Designing a minibinder against a Yoonia beta/gamma crystallin

The target was a beta/gamma crystallin from Yoonia, possibly a single domain of the protein.

Target sequence: MLKILLCLMVFASPALAQEPMNATQFETYVEGRTITFLYPGGSTGTESYLTNRRVMWSSQEGICLYGVWYASKGDICFRYDHDPIPKCWRVYLEPDGMRSIFTNNPPYTEIYEMRDRTDPLICHDLNS

Starting binder sequence: DDGLTPEERELLEEVLERAVARGLTKDSLEPLRIMFGSSPEGEAAFDRRFERVARRRERRRAR

Predicted structure:
Amino acid sequence: MLKILLCLMVFASPALAQEPMNATQFETYVEGRTITFLYPGGSTGTESYLTNRRVMWSSQEGICLYGVWYASKGDICFRYDHDPIPKCWRVYLEPDGMRSIFTNNPPYTEIYEMRDRTDPLICHDLNS
Amino acid sequence: DDGLTPEERELLEEVLERAVARGLTKDSLEPLRIMFGSSPEGEAAFDRRFERVARRRERRRAR
Repeated sequence: MLKILLCLMVFASPALAQEPMNATQFETYVEGRTITFLYPGGSTGTESYLTNRRVMWSSQEGICLYGVWYASKGDICFRYDHDPIPKCWRVYLEPDGMRSIFTNNPPYTEIYEMRDRTDPLICHDLNS
Repeated sequence: DDGLTPEERELLEEVLERAVARGLTKDSLEPLRIMFGSSPEGEAAFDRRFERVARRRERRRAR
């Protein structure tokens, strides 16, 4: 009797569908942080999340772009000052960090939070 | 029409010159392709611009 009950209690976890992060979950997770994302091929992009949903983004080349984020239809969308078309991501929080899927167009690129990266955002426009 | 202002196009050209100077390959450009490409057509235009910049640099170095 006890053995049967223990077996039944364990079986359901892998079948649960993971929901994407909503605006409140995303804001709570990211605000005040600088997060580096790993792209296919091993390149990275780094985003600083400021107050009022403002963002600063830089690639490995050290060019900085500015924008805002907002939630739309289950996505987290970024509107950068250089491009009127928003960049939208379906964002899932996993044990190892965020997994984000680009939803604008194929091939629906997936990027991953690099939790071991705490480096500040770097812009190569200034002499030291 | 790529949807970029003249200033934004100049920014993209500068970014691509830096990438080519560092020897980055097309596989390393995905963050920038997403950031500056706004559609499949925009991404194709990004790739053509990268190839043009890379070819221009090769010509300068081959002299």

All structures and effects described here came from computer prediction, and none was confirmed by experiment.

Round 1 made the changes S28N and P31I in the binder's second helix, and computed binding went down. In the parent, binder Pro31 had rested against the target's Tyr39, Ser43 and Trp57, while binder Ser28 only grazed Ser43. The variant could not be placed reliably on the target. Branched isoleucine may have fitted poorly where the compact proline ring had sat, but the two changes were not separated.

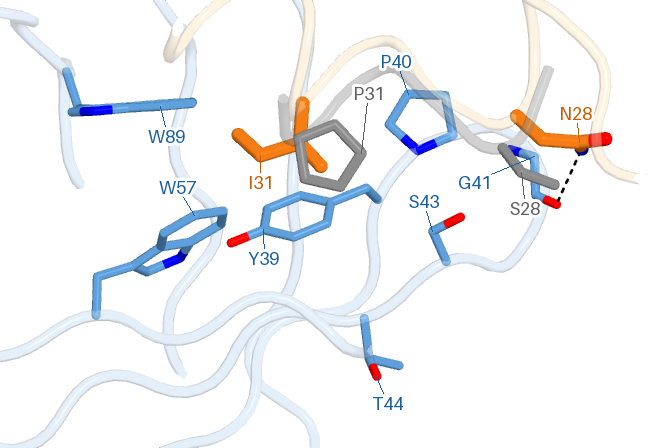
P31I and S28N near target Tyr39, Ser43 and Trp57, with old side chains in gray, new ones in orange and target residues in blue. Throughout, dashed lines are the polar contacts of just the one model drawn; the discussion ignores those that don't recur across predictions.

Round 2 paired R18A with F36L and was predicted to weaken binding. Binder Arg18 had hydrogen-bonded to the backbone of target Glu61, and binder Phe36 had lain against target Leu65 and His82. Alanine cannot make that side-chain bond and leucine lacks the broad ring, so either could have been responsible. The variant's position was too uncertain to tell.

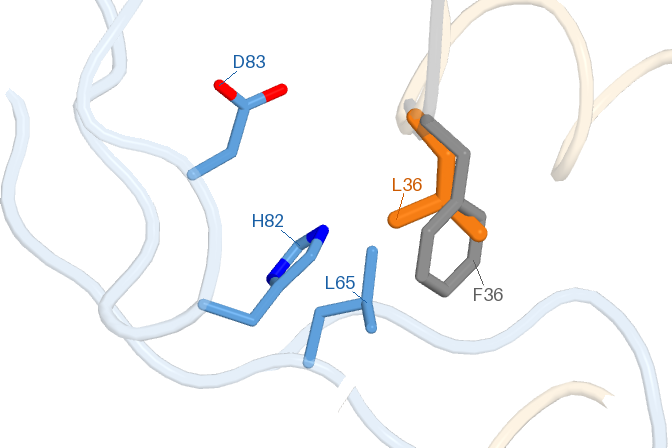
F36L beside target Leu65, His82 and Asp83.

With P31S, G37Y, P40G and E43N in round 3, predicted affinity fell. The changes replaced the proline beside target Trp57, added bulk near target Lys87, and altered binder Pro40 and Glu43, both of which had contacted target Asn105. No dependable arrangement emerged, leaving the cause open.

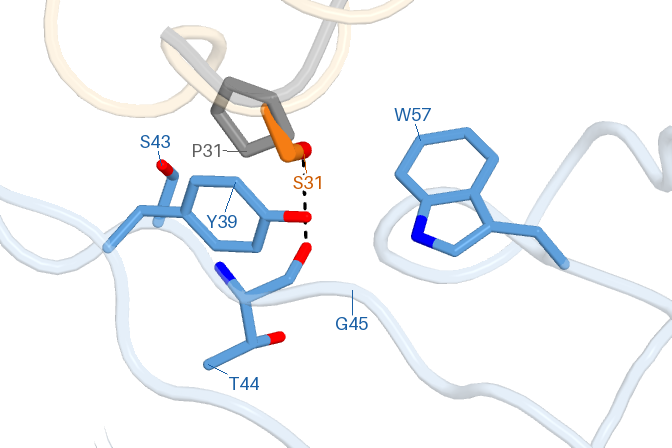
P31S beside target Tyr39, Ser43, Thr44 and Trp57.

Round 4 tried E14I alone, and computed binding stayed about level. Neither side chain made steady contact with the target from this spot in the first helix, although binder Pro40 lost touch with target Asn105 elsewhere. The starting design remained the parent.

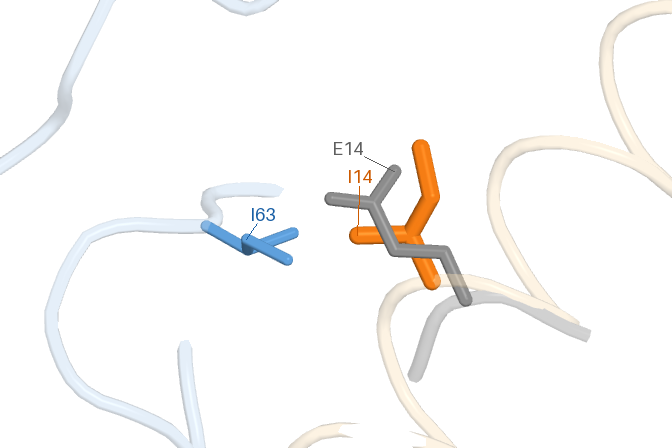
E14I with target Ile63.

Round 5 combined E8Q, V15A, I34V and E43D, and predicted affinity rose. Binder Gln8 stayed against target His82, and Ala15 touched target Glu61 as well as Ile63. Binder Val34 kept the aromatic contacts with target Tyr39, Trp89 and Phe102, giving up Thr109 and a backbone hydrogen bond to Lys87. Binder Asp43 preserved the bond to target Asn105.

The backbones of binder Ser38 and Ser39 also gained hydrogen bonds to target Asn104 and Asn105, while Ser38 lost its bond to Asp83. Shorter side chains may have let the binder settle differently, though no single change could be credited. All four were carried into the new parent.

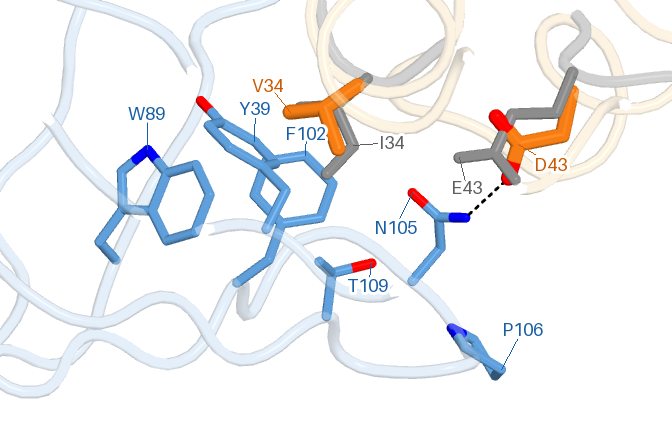
I34V and E43D with target Tyr39, Trp89, Phe102 and Asn105.

In round 6, A15K, S28Y, L32F and D43I sent computed binding sharply down. Binder Ala15 and Leu32 had both touched target Ile63, and Asp43 had hydrogen-bonded to target Asn105, which an isoleucine side chain cannot do. Crowding or that lost bond might have mattered, but the variant had no trustworthy placement to inspect.

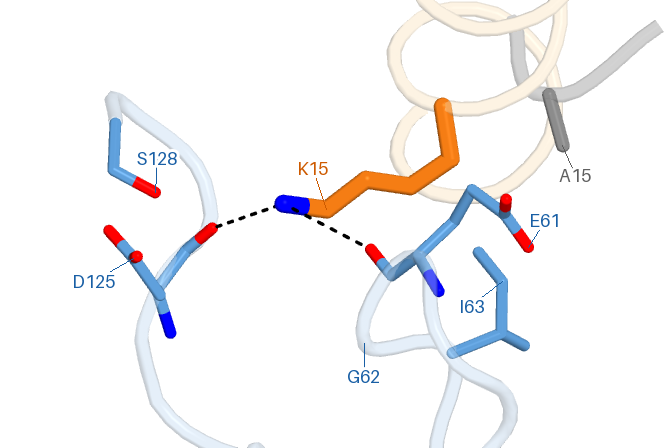
A15K near target Glu61, Gly62 and Ile63.

L32F and F36S, in round 7, were predicted to weaken binding greatly. Binder Leu32 had met target Ile63, and Phe36 had covered Ile63, Leu65 and His82. How the variant sat was unresolved. Small, polar serine would be expected to leave that largely hydrophobic patch uncovered, and a ring one helical turn away evidently did not compensate.

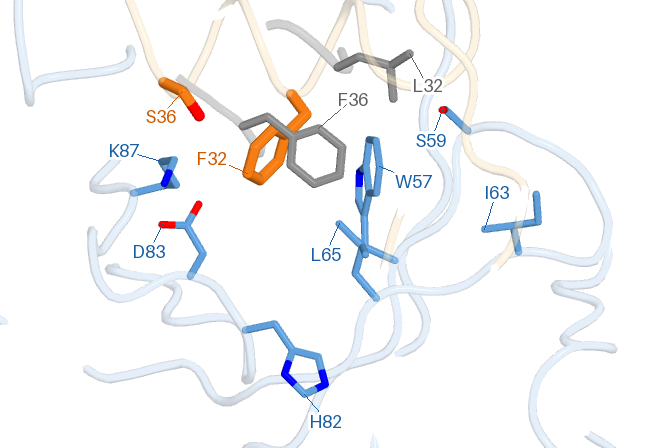
L32F and F36S with target Trp57, Ile63, Leu65 and His82.

Round 8 introduced L4N, L12F, L29W and F36N, and predicted affinity fell steeply. Of the binder residues replaced, only Phe36 had made substantial contact with the target. Its loss was therefore a reasonable suspect, but the larger rings at 12 and 29 could also have disturbed the binder's fold. Again the complex could not be modelled with confidence.

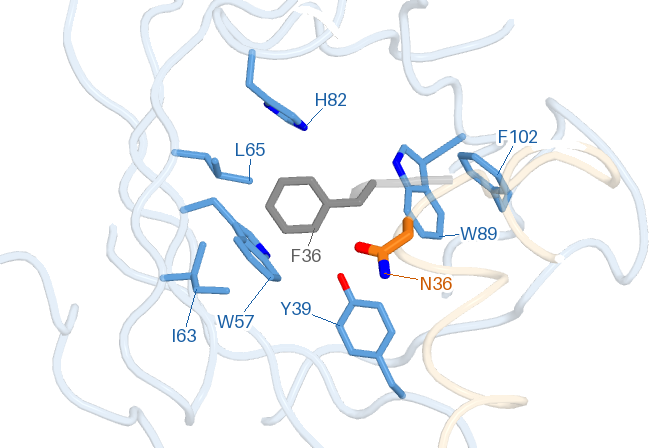
F36N, with the variant laid onto the earlier design's pose, near target Ile63, Leu65 and His82.

Computed binding dropped a long way with L32I and M35I in round 9. Binder Ile32 still touched target Ile63 and added Glu61. Binder Ile35 retained target Trp57, Leu65 and Tyr80, but lost methionine's side-chain contact with Lys87 and its backbone bond to His82. Contacts with target Asn104 and Asn105 also thinned. Isoleucine branches close to the backbone, making it less adaptable than methionine or leucine, which may have hurt at either position.

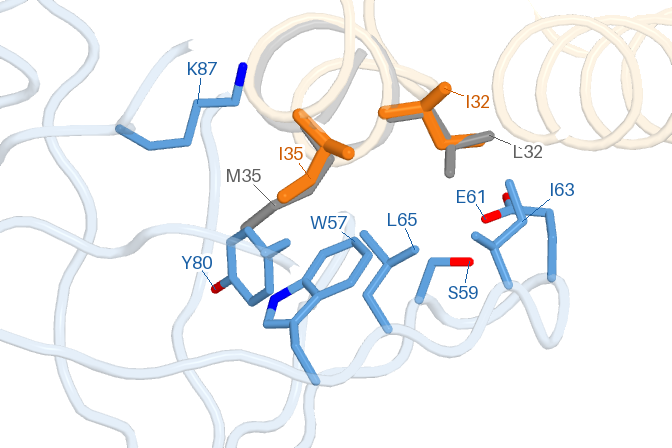
M35I and L32I with target Trp57, Ile63, Leu65, Tyr80 and Lys87.

Round 10 brought in L24K and S28K, which were predicted to strengthen binding. Binder Leu24, in the loop between the first two helices, had had no steady partner, whereas Lys24 formed a salt bridge with target Glu61. Binder Lys28 kept the backbone bond to target Ser43 and added a hydrogen bond to the backbone of Gly41. Lysine's long, positively charged side chain seemed well suited to reaching these oxygens. Both changes passed into the parent.

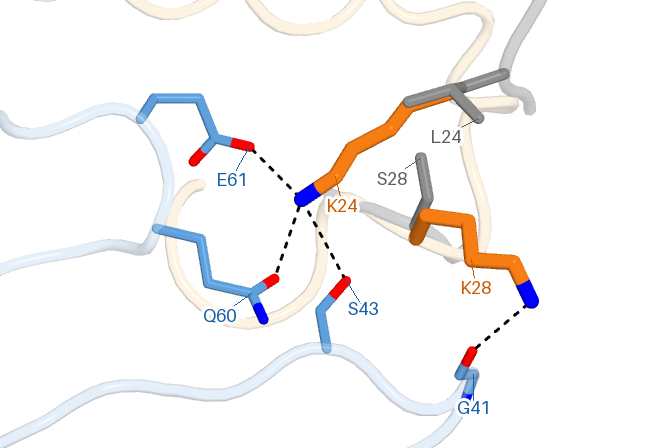
S28K and L24K with target Gly41, Ser43, Gln60 and Glu61.

In round 11, with G3A, A15V, K28S and V34I, computed binding went down. Three of these restored starting residues. Binder Ile34 regained target Thr109 and the backbone bond to Lys87, and Ala3 touched target Pro84. However, binder Ser28 could not reach target Gly41, and binder Pro31 and Leu32 lost target Thr44 and Ile63 respectively. Local gains may have been outweighed by a poorer fit along the second helix.

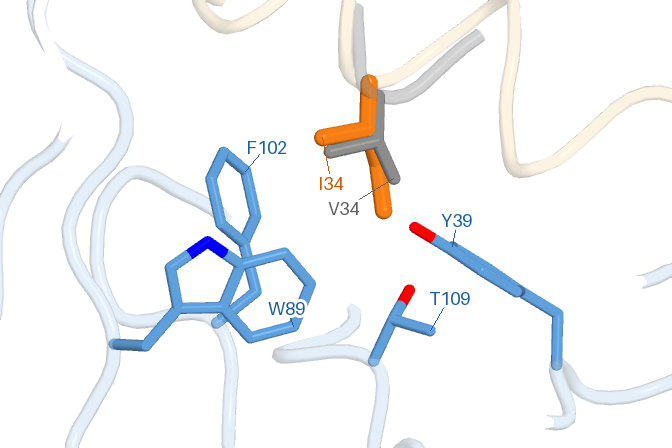
V34I with target Tyr39, Trp89, Phe102 and Thr109.

Round 12 tested E10Q, L11D, A15M and L32F, and predicted affinity fell markedly. Binder Met15 and Phe32 kept their predecessors' partners, and position 10 remained out of contact. Binder Asp11 put a negative charge close to target Asp125, so repulsion was a plausible cause. Still, every variant containing L32F had fared much worse, and its share could not be ruled out.

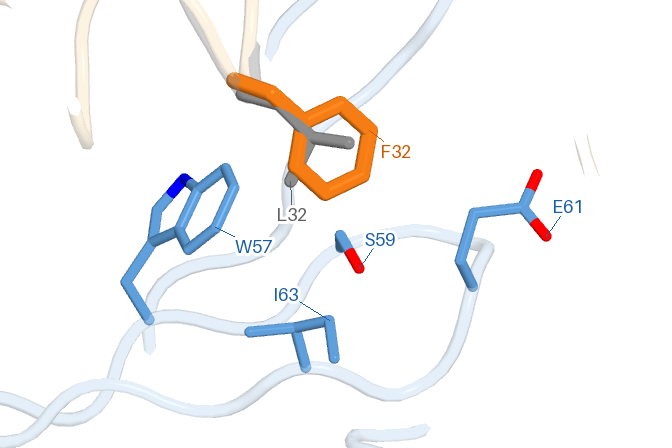
L32F with target Trp57, Ser59, Glu61 and Ile63.

D27G in round 13 left computed binding essentially unchanged. Both residues only skimmed the target's Pro40 and Gly41, suggesting that the aspartate contributed little. Binder Ala15 lost its contact with target Glu61, and the change was not kept.

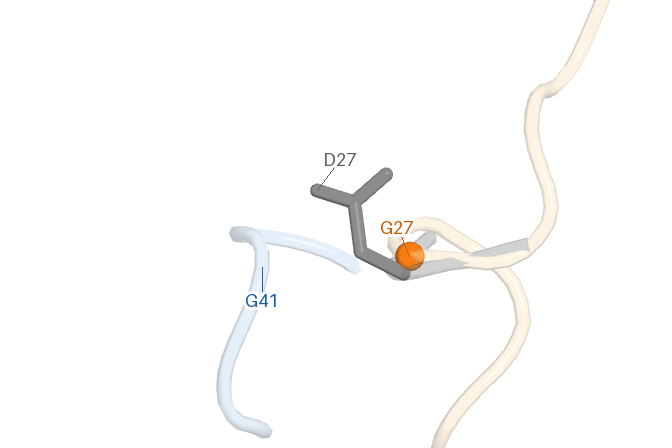
D27G near target Gly41.

Round 14 returned to E14I, and predicted affinity rose. Binder Glu14 had lacked a steady partner, but Ile14 now lay against target Leu126, a natural hydrophobic pairing. Binder Arg18 also settled against target Glu61, and Arg22 hydrogen-bonded to the backbone of target Gln60. The same change had been neutral in round 4, so the intervening changes had probably positioned the first helix to use it. This variant became the parent.

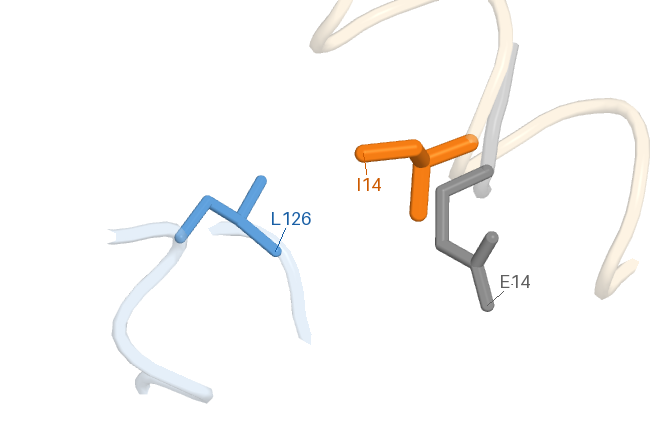
E14I beside target Leu126.

Round 15, with R18D and E30D, was predicted to weaken binding severely. Binder Arg18 had touched target Glu61 and bonded to its backbone, whereas the short, negative Asp18 held no steady contact. Binder Asp30 kept target Tyr39 but no longer reached target Pro40. Binder Leu11 and Ile14 both lost target Leu126, suggesting that the first helix had loosened.

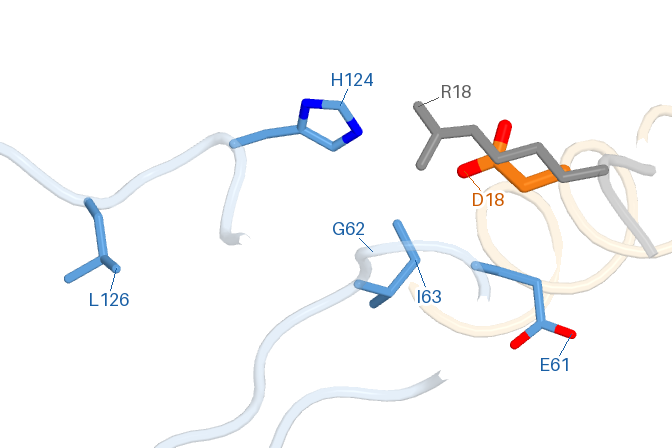
R18D near target Glu61, His124 and Leu126.

With L4Y and A15L in round 16, predicted affinity hardly moved. Binder position 4 stayed clear of the target, and Leu15 touched target Glu61 and Ile63 just as alanine had. Elsewhere, target Ile63 gained binder Arg18 and lost Phe36. Position 15 could apparently accept a larger side chain, so size alone did not explain the earlier declines involving it. The parent stood.

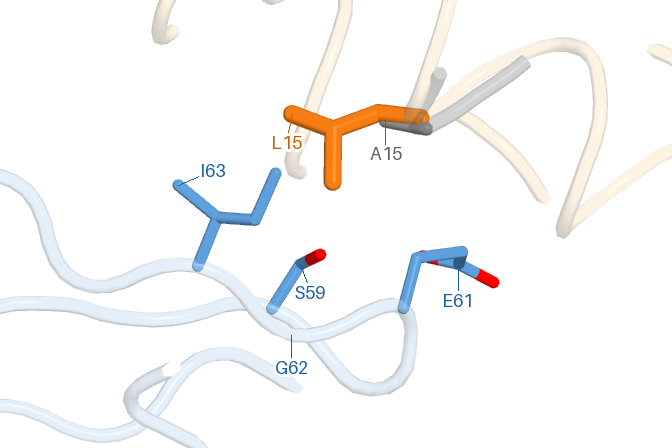
A15L beside target Glu61 and Ile63.

Round 17 combined A19N with E30A, and computed binding went down substantially. Binder Asn19 made a hydrogen bond to target Glu61, which alanine had simply touched, but binder Arg22 and Lys24 lost their bonds to Gln60 and Ile14 left Leu126. Binder Ala30 kept target Tyr39 and lost target Pro40. The new bond may have come at the expense of the surrounding network, although shortening residue 30 could equally have been the cause.

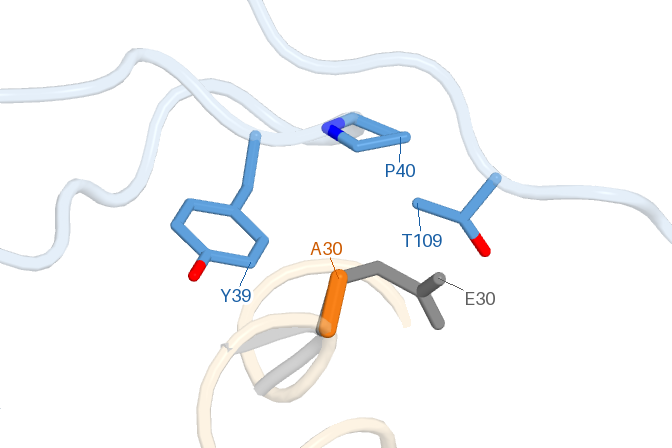
E30A with target Tyr39, Pro40 and Thr109.

K24Q and F36S in round 18 produced a large fall in predicted affinity. Binder Lys24 had bonded to target Gln60 and formed the salt bridge with Glu61, which neutral glutamine cannot reproduce. Serine again removed the binder's ring from target Ile63, Leu65 and His82. With no reliable placement of the variant, the two losses could not be weighed.

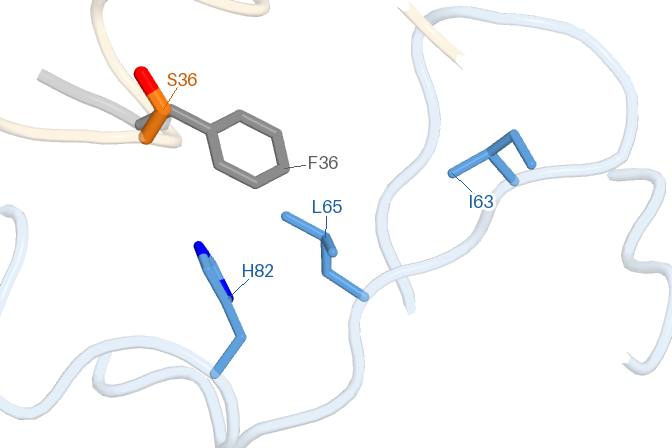
F36S with target Ile63, Leu65 and His82.

Round 19 tried E30L alone, which was predicted to weaken binding. Binder Leu30 kept target Tyr39 and Pro40 and added Thr109, yet binder Pro40 and Asp43 both lost target Asn105. The local contacts did not explain the decline. A shift of the third helix might have, and the parent kept its glutamate.

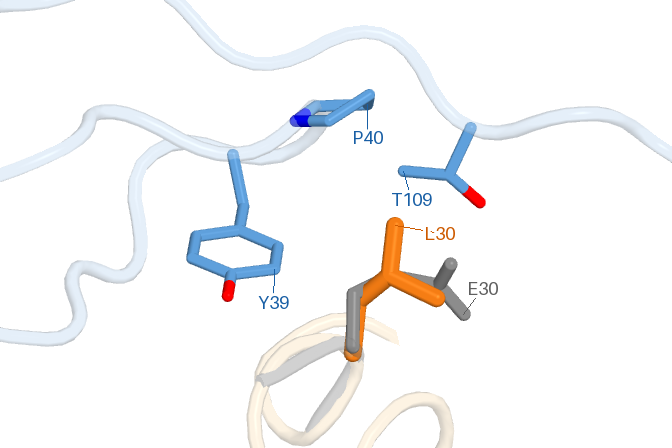
E30L with target Tyr39, Pro40 and Thr109.

The best design was the one from round 14, carrying E8Q, E14I, V15A, L24K, S28K, I34V and E43D. Its predicted binding was far stronger than the starting design's, and its interface was modelled with confidence.

Final binder sequence: DDGLTPEQRELLEIALERAVARGKTKDKLEPLRVMFGSSPEGDAAFDRRFERVARRRERRRAR

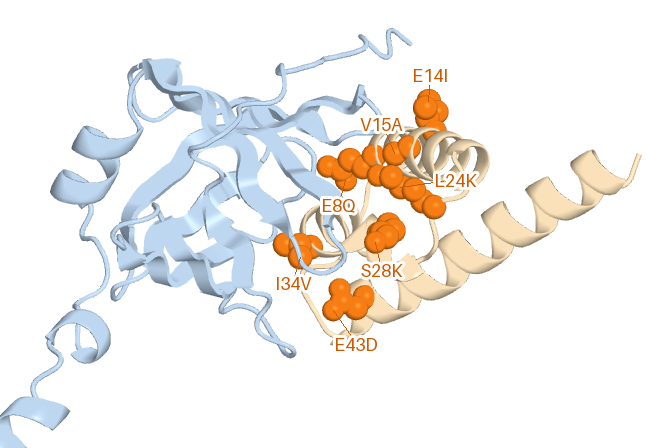
The whole final complex, with the target in pale blue, the binder in pale orange and side chains that differ from the start as orange spheres.

The predictions favored a hydrophobic core on the binder's second helix: compact Pro31 against target Tyr39 and Trp57, Val34 against Tyr39, Trp89 and Phe102, flexible Met35 against Trp57, Leu65 and Tyr80, and aromatic Phe36 over Ile63, Leu65 and His82. Every variant that replaced binder Pro31, Leu32, Met35 or Phe36 lost predicted affinity, though always with other changes present. On the first helix, the predictions favored nonpolar residues at 11 and 14 facing target Leu126, and alanine or leucine at 15.

Around that core, they favored long, positive side chains at binder positions 18, 22 and 24 for target Gln60 and Glu61, and lysine at 28 for the Gly41 backbone. Glutamate was preferred at binder position 30, beside target Tyr39 and Pro40, as was a short hydrogen-bonding residue such as aspartate at 43, facing target Asn105. The predictions argued against acidic residues at binder positions 11 and 18, small polar residues at 36, and phenylalanine or isoleucine at 32, as well as any added contact that cost the binder its hold elsewhere.